Side-chain swaps in a minibinder against a bacterial cupin domain-containing protein

The target was a cupin domain-containing protein from bacteria.

Target sequence: MPHSIAADARHETGHIFAPSGHATDQELIEILASHDGMRIERIVSHGQCSPDGFWYDQDEDEWVLLLSGAAAIAFACDESLQELKPGDYLLIPAGKRHRVAWTSPQEATVWLAIFSSQPLIATKQAEK

Starting binder sequence: MSEIQKEIVDFFERVYKKNESKLKKNPRAERYYKSMLKQAKESPESAIEQFKVFKEFVKKYLQ

A model of the two together, with the target as the first chain:
Amino acid sequence: MPHSIAADARHETGHIFAPSGHATDQELIEILASHDGMRIERIVSHGQCSPDGFWYDQDEDEWVLLLSGAAAIAFACDESLQELKPGDYLLIPAGKRHRVAWTSPQEATVWLAIFSSQPLIATKQAEK
Amino acid sequence: MSEIQKEIVDFFERVYKKNESKLKKNPRAERYYKSMLKQAKESPESAIEQFKVFKEFVKKYLQ
């Protein structure tokens, strides 16, 4: 008797560092979980970055963690780069224009990203 | 919107509609598209600039 997907959906496992086996001219992007207002993505980069002239301008808050590799994010409002090393995370509010300036071409960069259509509230700010 | 701005926005929307299922399976492409469309609606100058970026988007995600 086959188990329904609904019966197994609440206890699913995966491995954030699972190898990528597809062509790598683009990043690997997998939705790990989602609902109408939120999604969780695993992203694997190998040197990809945002095209020249492009800025993300999204209606979602984005919380992103770099798990391995190296990358930098540029924000349109300043000229400095936010460099990221493993363990670094940041919250990019909706509407904040940004782009991926670079990802390491020498190793896989693995990201965990959470996108939310409802505002994400920082824990320290929420305690006040 | 100006006439050229409206033509560019309409073109983006037609390309999206034609490729909707492929684009919805790629969250990166979806975010690029929505960002380009929003910026194209800001001014005729921005729409022309986004049209140049859109050509690279098509090459990368729709070819």
């Amino acid at each position: 008797m086959p188990h329904s997907i609904a019966a197994d959906a609440r206890h699913e496992t995966g491995h954030i560092f699972a190898p990528s086996g597809h062509a790598t001219d683009q990043e690997l992007i997998e939705i790990l979980a989602s609902h109408d207002g939120m999604r969780i993505e695993r992203i694997v980069s190998h040197g990809q970055c945002s095209p020249d002239g492009f800025w993300y301008d999204q209606d979602e808050d984005e919380w992103v963690l770099l798990l391995s590799g190296a990358a930098a994010i540029a924000f349109a409002c300043d000229e400095s780069l936010q460099e990221l090393k493993p363990g670094d995370y940041l919250l990019i509010p909706a509407g904040k224009r940004h782009r991926v300036a670079w990802t390491s071409p020498q190793e896989a960069t693995v990201w965990l990203a959470i996108f939310s259509s409802q505002p994400l509230i920082a824990t320290k700010q929420a305690e006040k | 919107m100006s006439e050229i701005q409206k033509e560019i926005v309409d073109f983006f929307e037609r390309v999206y509609k034609k490729n909707e299922s492929k684009l919805k399976k790629n969250p990166r492409a979806e975010r690029y598209y929505k960002s380009m469309l929003k910026q194209a609606k800001e001014s005729p100058e921005s729409a022309i600039e986004q049209f140049k970026v859109f050509k690279e988007f098509v090459k990368k995600y729709l070819q």

All structures and outcomes below were computed, and none has been tested experimentally.

1. The swap R28->Y, in the binder's second helix, left predicted binding essentially unchanged. The arginine had formed a salt bridge with target E27, lain against target I29 and Y56, and hydrogen-bonded to Y56. Tyrosine kept these neighbours and the hydrogen bond and also reached target I43, while binder K60 took up a salt bridge with E27. Added nonpolar contact may have offset the loss of the charge. The starting design remained the current lead.

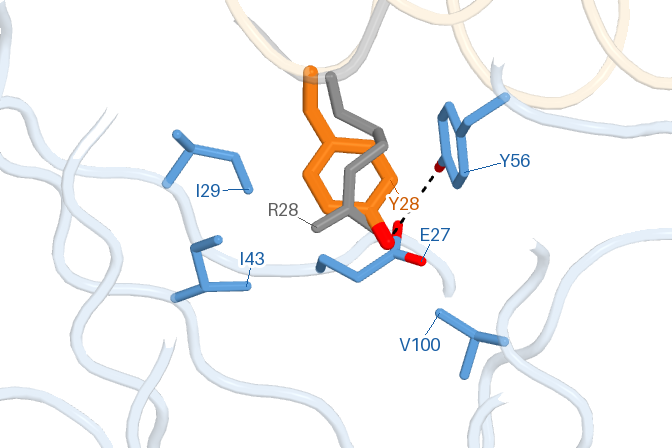
R28->Y with target E27, I29, I43 and Y56, showing the old side chain in gray, the new one in orange and target residues in blue. These views use one predicted model apiece and draw its polar contacts as dashes; some don't hold up in repeat predictions, and the text doesn't count them.

2. With Q39->N, also in the second helix, the modelled interaction got stronger. Both amides hydrogen-bonded to the backbone of target W55, but glutamine leaned on target R97, whereas the shorter asparagine rested against W55 itself. Elsewhere, binder R28 gained a salt bridge with target E41, and binder P27 and R31 gained contact with target R39 and Q58, respectively. The shorter side chain probably let the helix sit more snugly on this loop. This variant became the current lead.

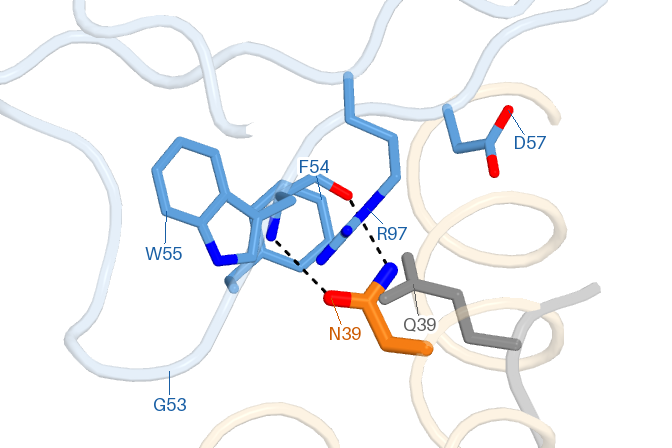
Q39->N beside target F54, W55, D57 and R97.

3. N39->K was predicted to be severely damaging. Lysine lost the hydrogen bond and contact with target W55 and only grazed target R97. The binder shifted, giving up the contacts that its P27, R28 and R31 had just gained, although its Y32 found target S50 and W55. A long, positive side chain appeared to be a poor substitute for a compact amide so near a target arginine. N39 was kept.

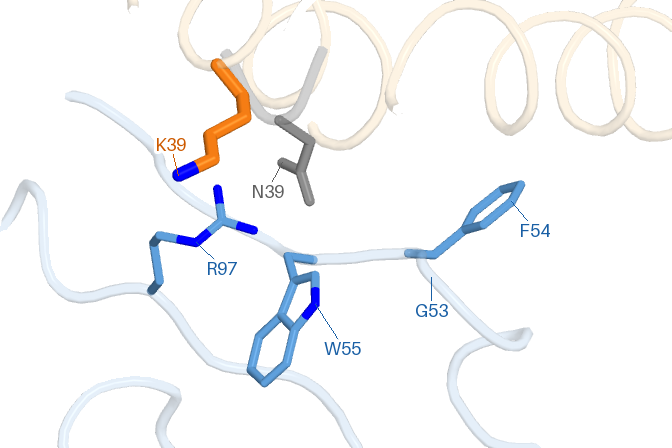
N39->K beside target G53, F54, W55 and R97.

4. Q50->D, in the third helix, was expected to reduce affinity sharply. Glutamine had hydrogen-bonded to the backbone of target G53, whereas aspartate made no lasting contact with the target. The contacts that had arrived with N39 at binder P27, R28 and R31 were also lost. Aspartate is shorter and has no side-chain hydrogen bond donor, either of which could explain its failure to engage the loop. Q50 was kept.

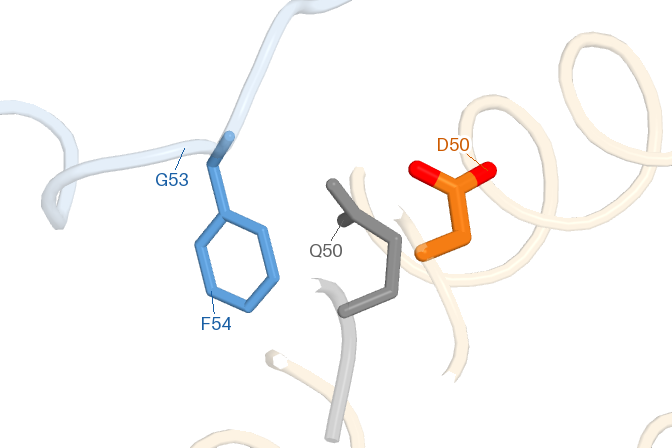
Q50->D near target G53 and F54.

5. The neighbouring swap E49->I was predicted to be advantageous. Glutamate had only brushed target G53, while isoleucine settled against it, and binder V53 gained contact with target P51. Glycine leaves the backbone exposed, offering a surface that a nonpolar side chain can cover. Removing a negative charge near target D52 may also have helped. This variant became the current lead.

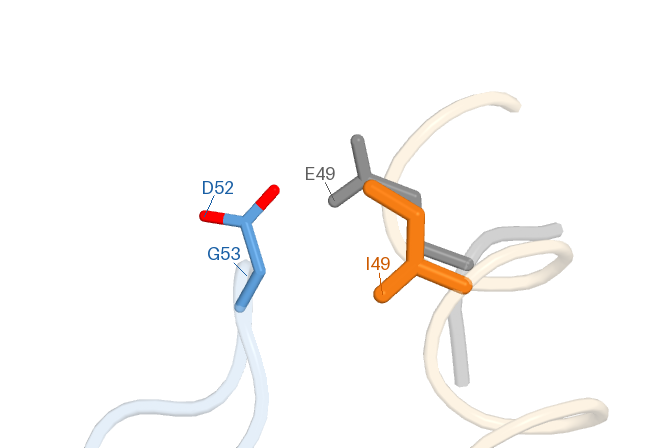
E49->I next to target D52 and G53.

6. The variant combining S35->F and Q50->T underperformed by a wide margin in silico. It could not be placed reliably on the target, so its contacts are unknown. In the current lead, S35 of the second helix nestled against target F54 and Y56 and hydrogen-bonded to the backbone of target D57, while Q50 bonded to the backbone of target G53. Phenylalanine may have been too bulky and threonine too short, but their effects could not be separated. Neither swap was kept.

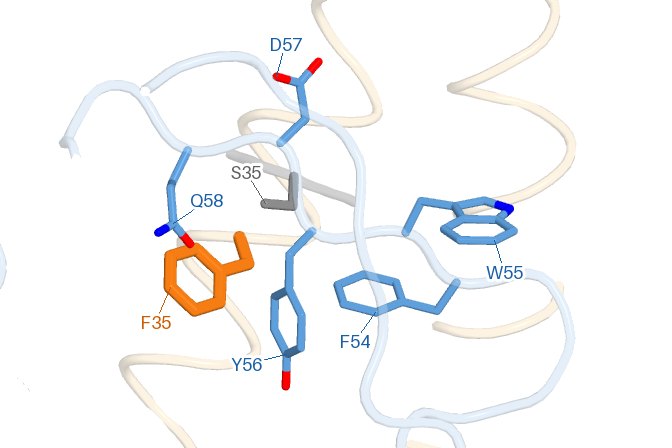
S35->F with target residues F54 through Q58.

7. K60->E, near the end of the third helix, was predicted to be tolerated. Lysine had made only marginal contact with target Q26, and glutamate made none that persisted. A salt bridge between binder K34 and target D59 also disappeared. The indifference to a charge reversal suggested that this peripheral position contributed little. The current lead was unchanged.

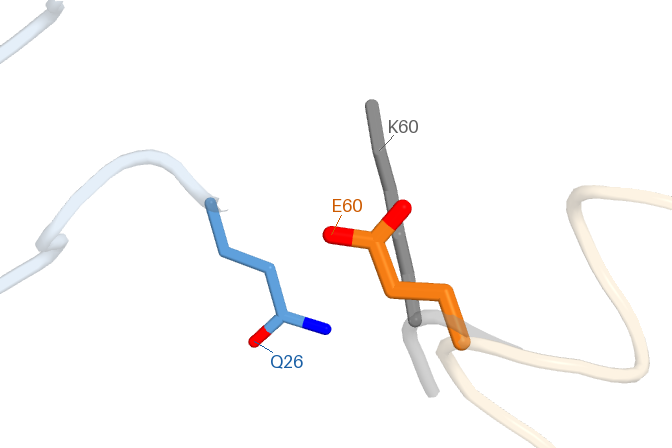
K60->E near target Q26.

8. Predicted binding stayed about the same with M36->L in the second helix. Methionine had touched target F54 lightly, and leucine sat more fully against it. Both are nonpolar and suit an aromatic neighbour, and the closer contact brought no clear benefit. M36 was kept.

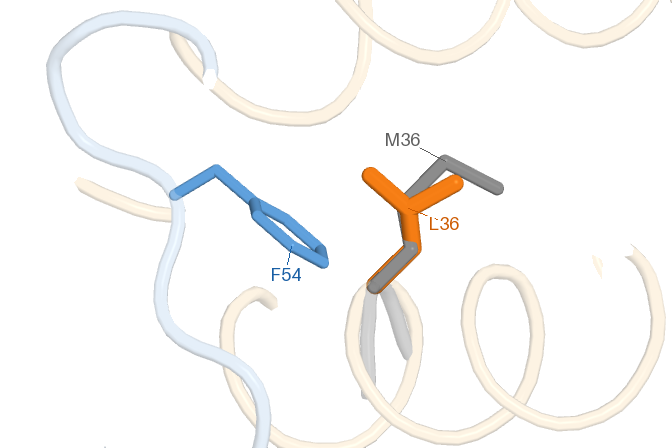
M36->L next to target F54.

9. S35->V was expected to weaken binding greatly. No dependable binding arrangement emerged, showing that a swap at this position alone could disrupt the modelled complex. Valine lacks the hydroxyl with which serine bonded to the backbone of target D57, and its branching adds bulk close to target F54 and Y56. Together with the phenylalanine variant, this pointed to a tight site that needs a small, polar residue. S35 was kept.

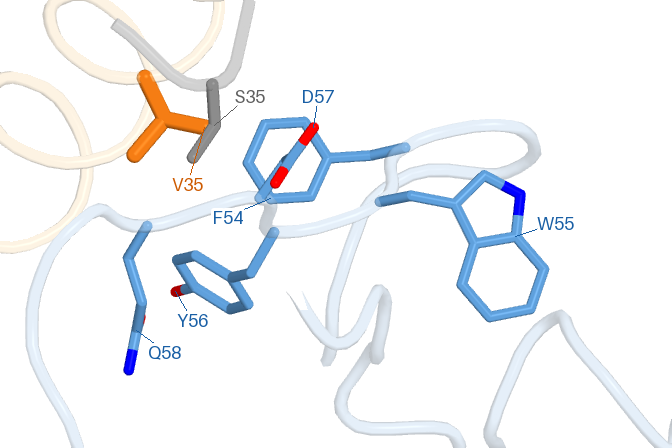
S35->V with target F54, W55, Y56, D57 and Q58.

10. When K38->H and Q50->K were combined, the modelled interaction got far weaker. The position of the binder on the target became uncertain. K38, in the second helix, had lain along target D57, hydrogen-bonded to its backbone and formed salt bridges with target D57 and D59. Histidine is shorter and mostly neutral, so it would probably serve this acidic loop less well. However, the variant also lacked the Q50 amide that bonded to target G53, so neither swap could be singled out. Both were discarded.

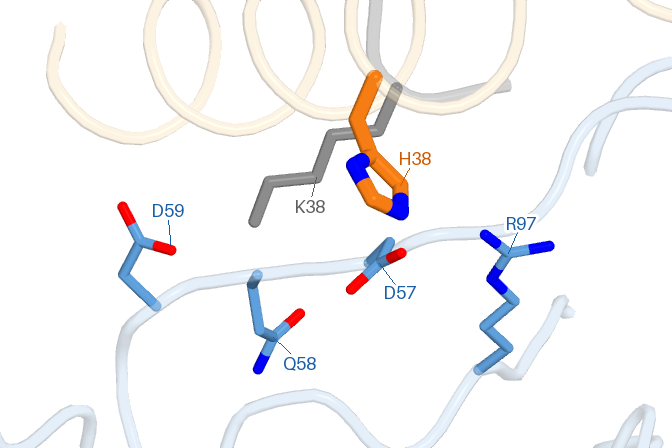
K38->H near target D57, Q58, D59 and R97, with the variant superimposed on the earlier design's pose.

11. K59->R, in the third helix, made no appreciable difference to predicted binding. Lysine had no consistent partner on the target, and arginine just reached target Q26. The swap preserved the charge at the rim of the interface, which may explain its neutrality. The current lead stayed as it was.

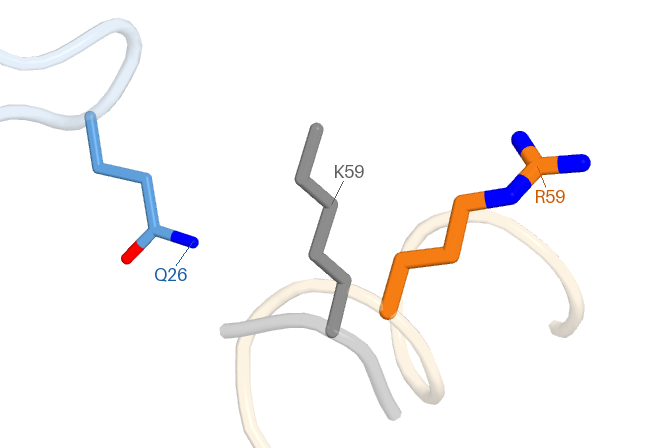
K59->R near target Q26.

12. Predicted binding was greatly reduced by N39->R. Arginine gave up the hydrogen bond and contact with target W55 and lay against target D57 and R97, bringing like charges together at R97. Binder R28 and Y32 gained hydrogen bonds to target Y56, but contacts from binder P27, R31 and K34 were lost. As with lysine, the likely problem was trading a backbone hydrogen bond for a long, positive side chain beside a target arginine. N39 was kept.

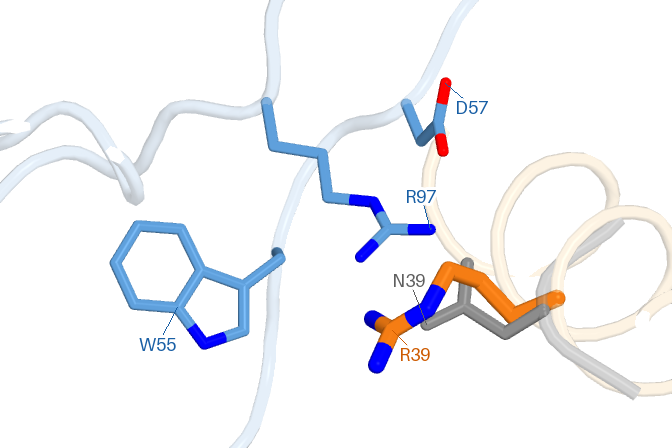
N39->R with target W55, D57 and R97, with the old binder superimposed on the new pose.

13. R31->P, in the second helix, was predicted to be damaging. Arginine had stretched across target Y56, Q58 and F115, hydrogen-bonding to Q58 and forming a salt bridge with target E62. Proline retained only a faint contact with target R39. The lost network apparently outweighed any relief from removing a positive charge near that arginine, and proline may also have strained the helix. R31 was kept.

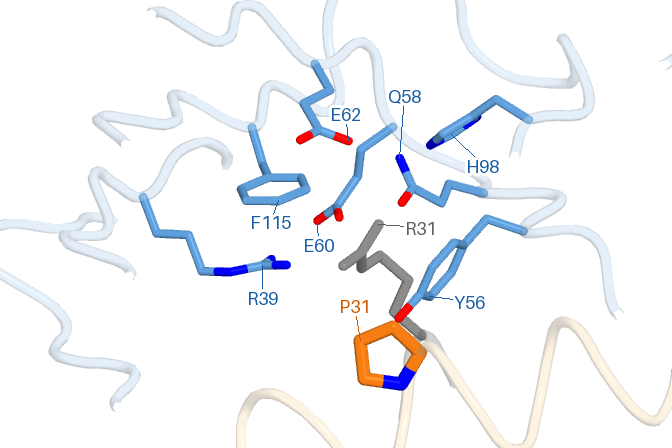
R31->P among target R39, Y56, Q58, E62 and F115.

14. The variant carrying N39->Q and F51->Y underperformed the current lead in silico. The restored glutamine still hydrogen-bonded to the backbone of target W55 but again leaned on target R97, and binder K38 lost its bond to the backbone of target D57. Position 51, in the third helix, did not engage the target with either ring. The result agreed with the earlier preference for asparagine, although an indirect effect of the tyrosine could not be excluded. Neither swap was kept.

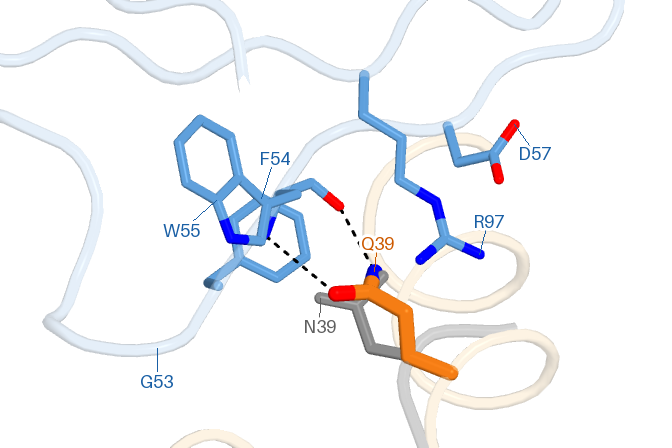
N39->Q beside target F54, W55, D57 and R97.

15. Together, E42->Y and I49->V were predicted to be tolerated. At the end of the second helix, glutamate had formed a salt bridge with target R97. Tyrosine stayed against R97 and hydrogen-bonded to target D57 instead, while valine covered target G53 as isoleucine had. Each replacement plausibly did a comparable job, though opposing effects could have cancelled. The current lead was unchanged.

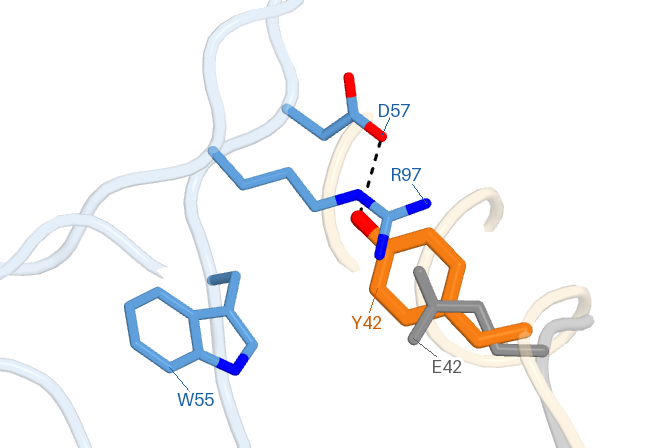
E42->Y near target W55, D57 and R97.

16. With I49->S, the modelled interaction got weaker. Serine only skimmed target G53, much as the original glutamate had. Since isoleucine and valine both made fuller contact, nonpolar bulk seemed to be what this position needed, and the mere absence of a negative charge was not enough. I49 was kept.

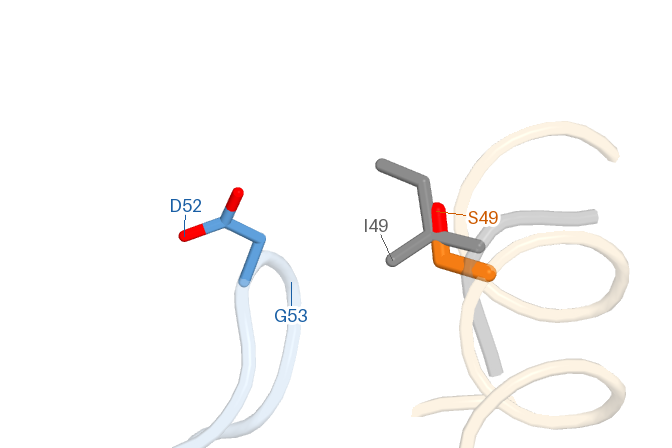
I49->S next to target D52 and G53.

17. The combination of Y32->M and V53->I was expected to enhance affinity. In the second helix, tyrosine had contacted target F54, whereas the flexible methionine reached both F54 and Y56. In the third helix, isoleucine kept valine's partners, target P51 and F54, with a slightly larger side chain. A closer nonpolar fit around F54 was a plausible cause, but neither swap was tested alone. The salt bridge from binder K34 to target D59 was lost, suggesting that it was dispensable. This variant became the current lead.

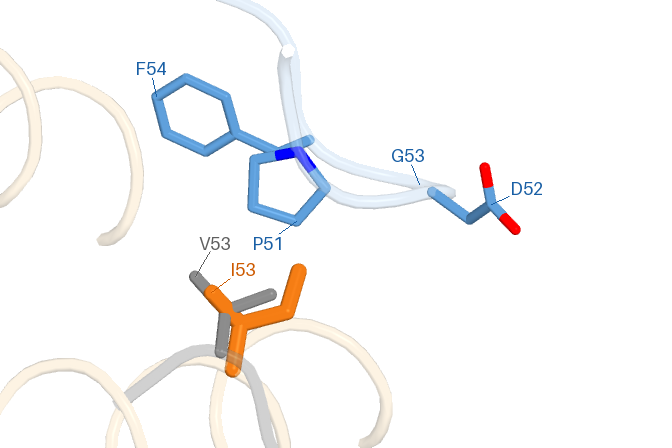
V53->I with target P51, D52, G53 and F54.

The best design overall carried Y32->M, Q39->N, E49->I and V53->I. It far outperformed the starting design in silico, and its interface was predicted with confidence.

Final binder sequence: MSEIQKEIVDFFERVYKKNESKLKKNPRAERMYKSMLKNAKESPESAIIQFKIFKEFVKKYLQ

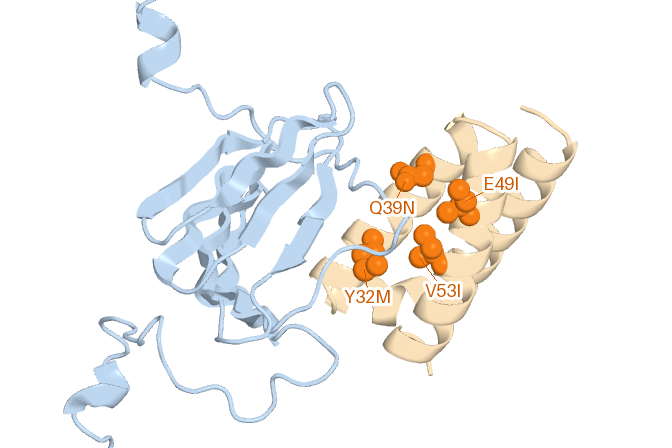
The whole final complex, with the target in pale blue, the binder in pale orange and the side chains that differ from the start as orange spheres.

The predictions favored a binder that grips the target loop from P51 to D59 through backbone hydrogen bonds surrounded by nonpolar contact. The hydrogen bonds came from a small serine at binder position 35 to target D57, a short amide at 39 to target W55, and glutamine at 50 to target G53. Around them, the favored design placed methionine at 32 against target F54 and Y56, methionine or leucine at 36 against F54, a branched nonpolar residue at 49 over G53, and isoleucine at 53 against P51 and F54. Arginine was preferred at binder position 31, reaching target Q58, E62 and F115. Binder K38 complemented target D57 and D59, although its contribution was never isolated, and binder positions 28, 42, 59 and 60 accepted the alternatives tried. The predictions argued against larger nonpolar residues at 35, long positive side chains at 39, aspartate at 50, proline at 31, and serine or glutamate at 49.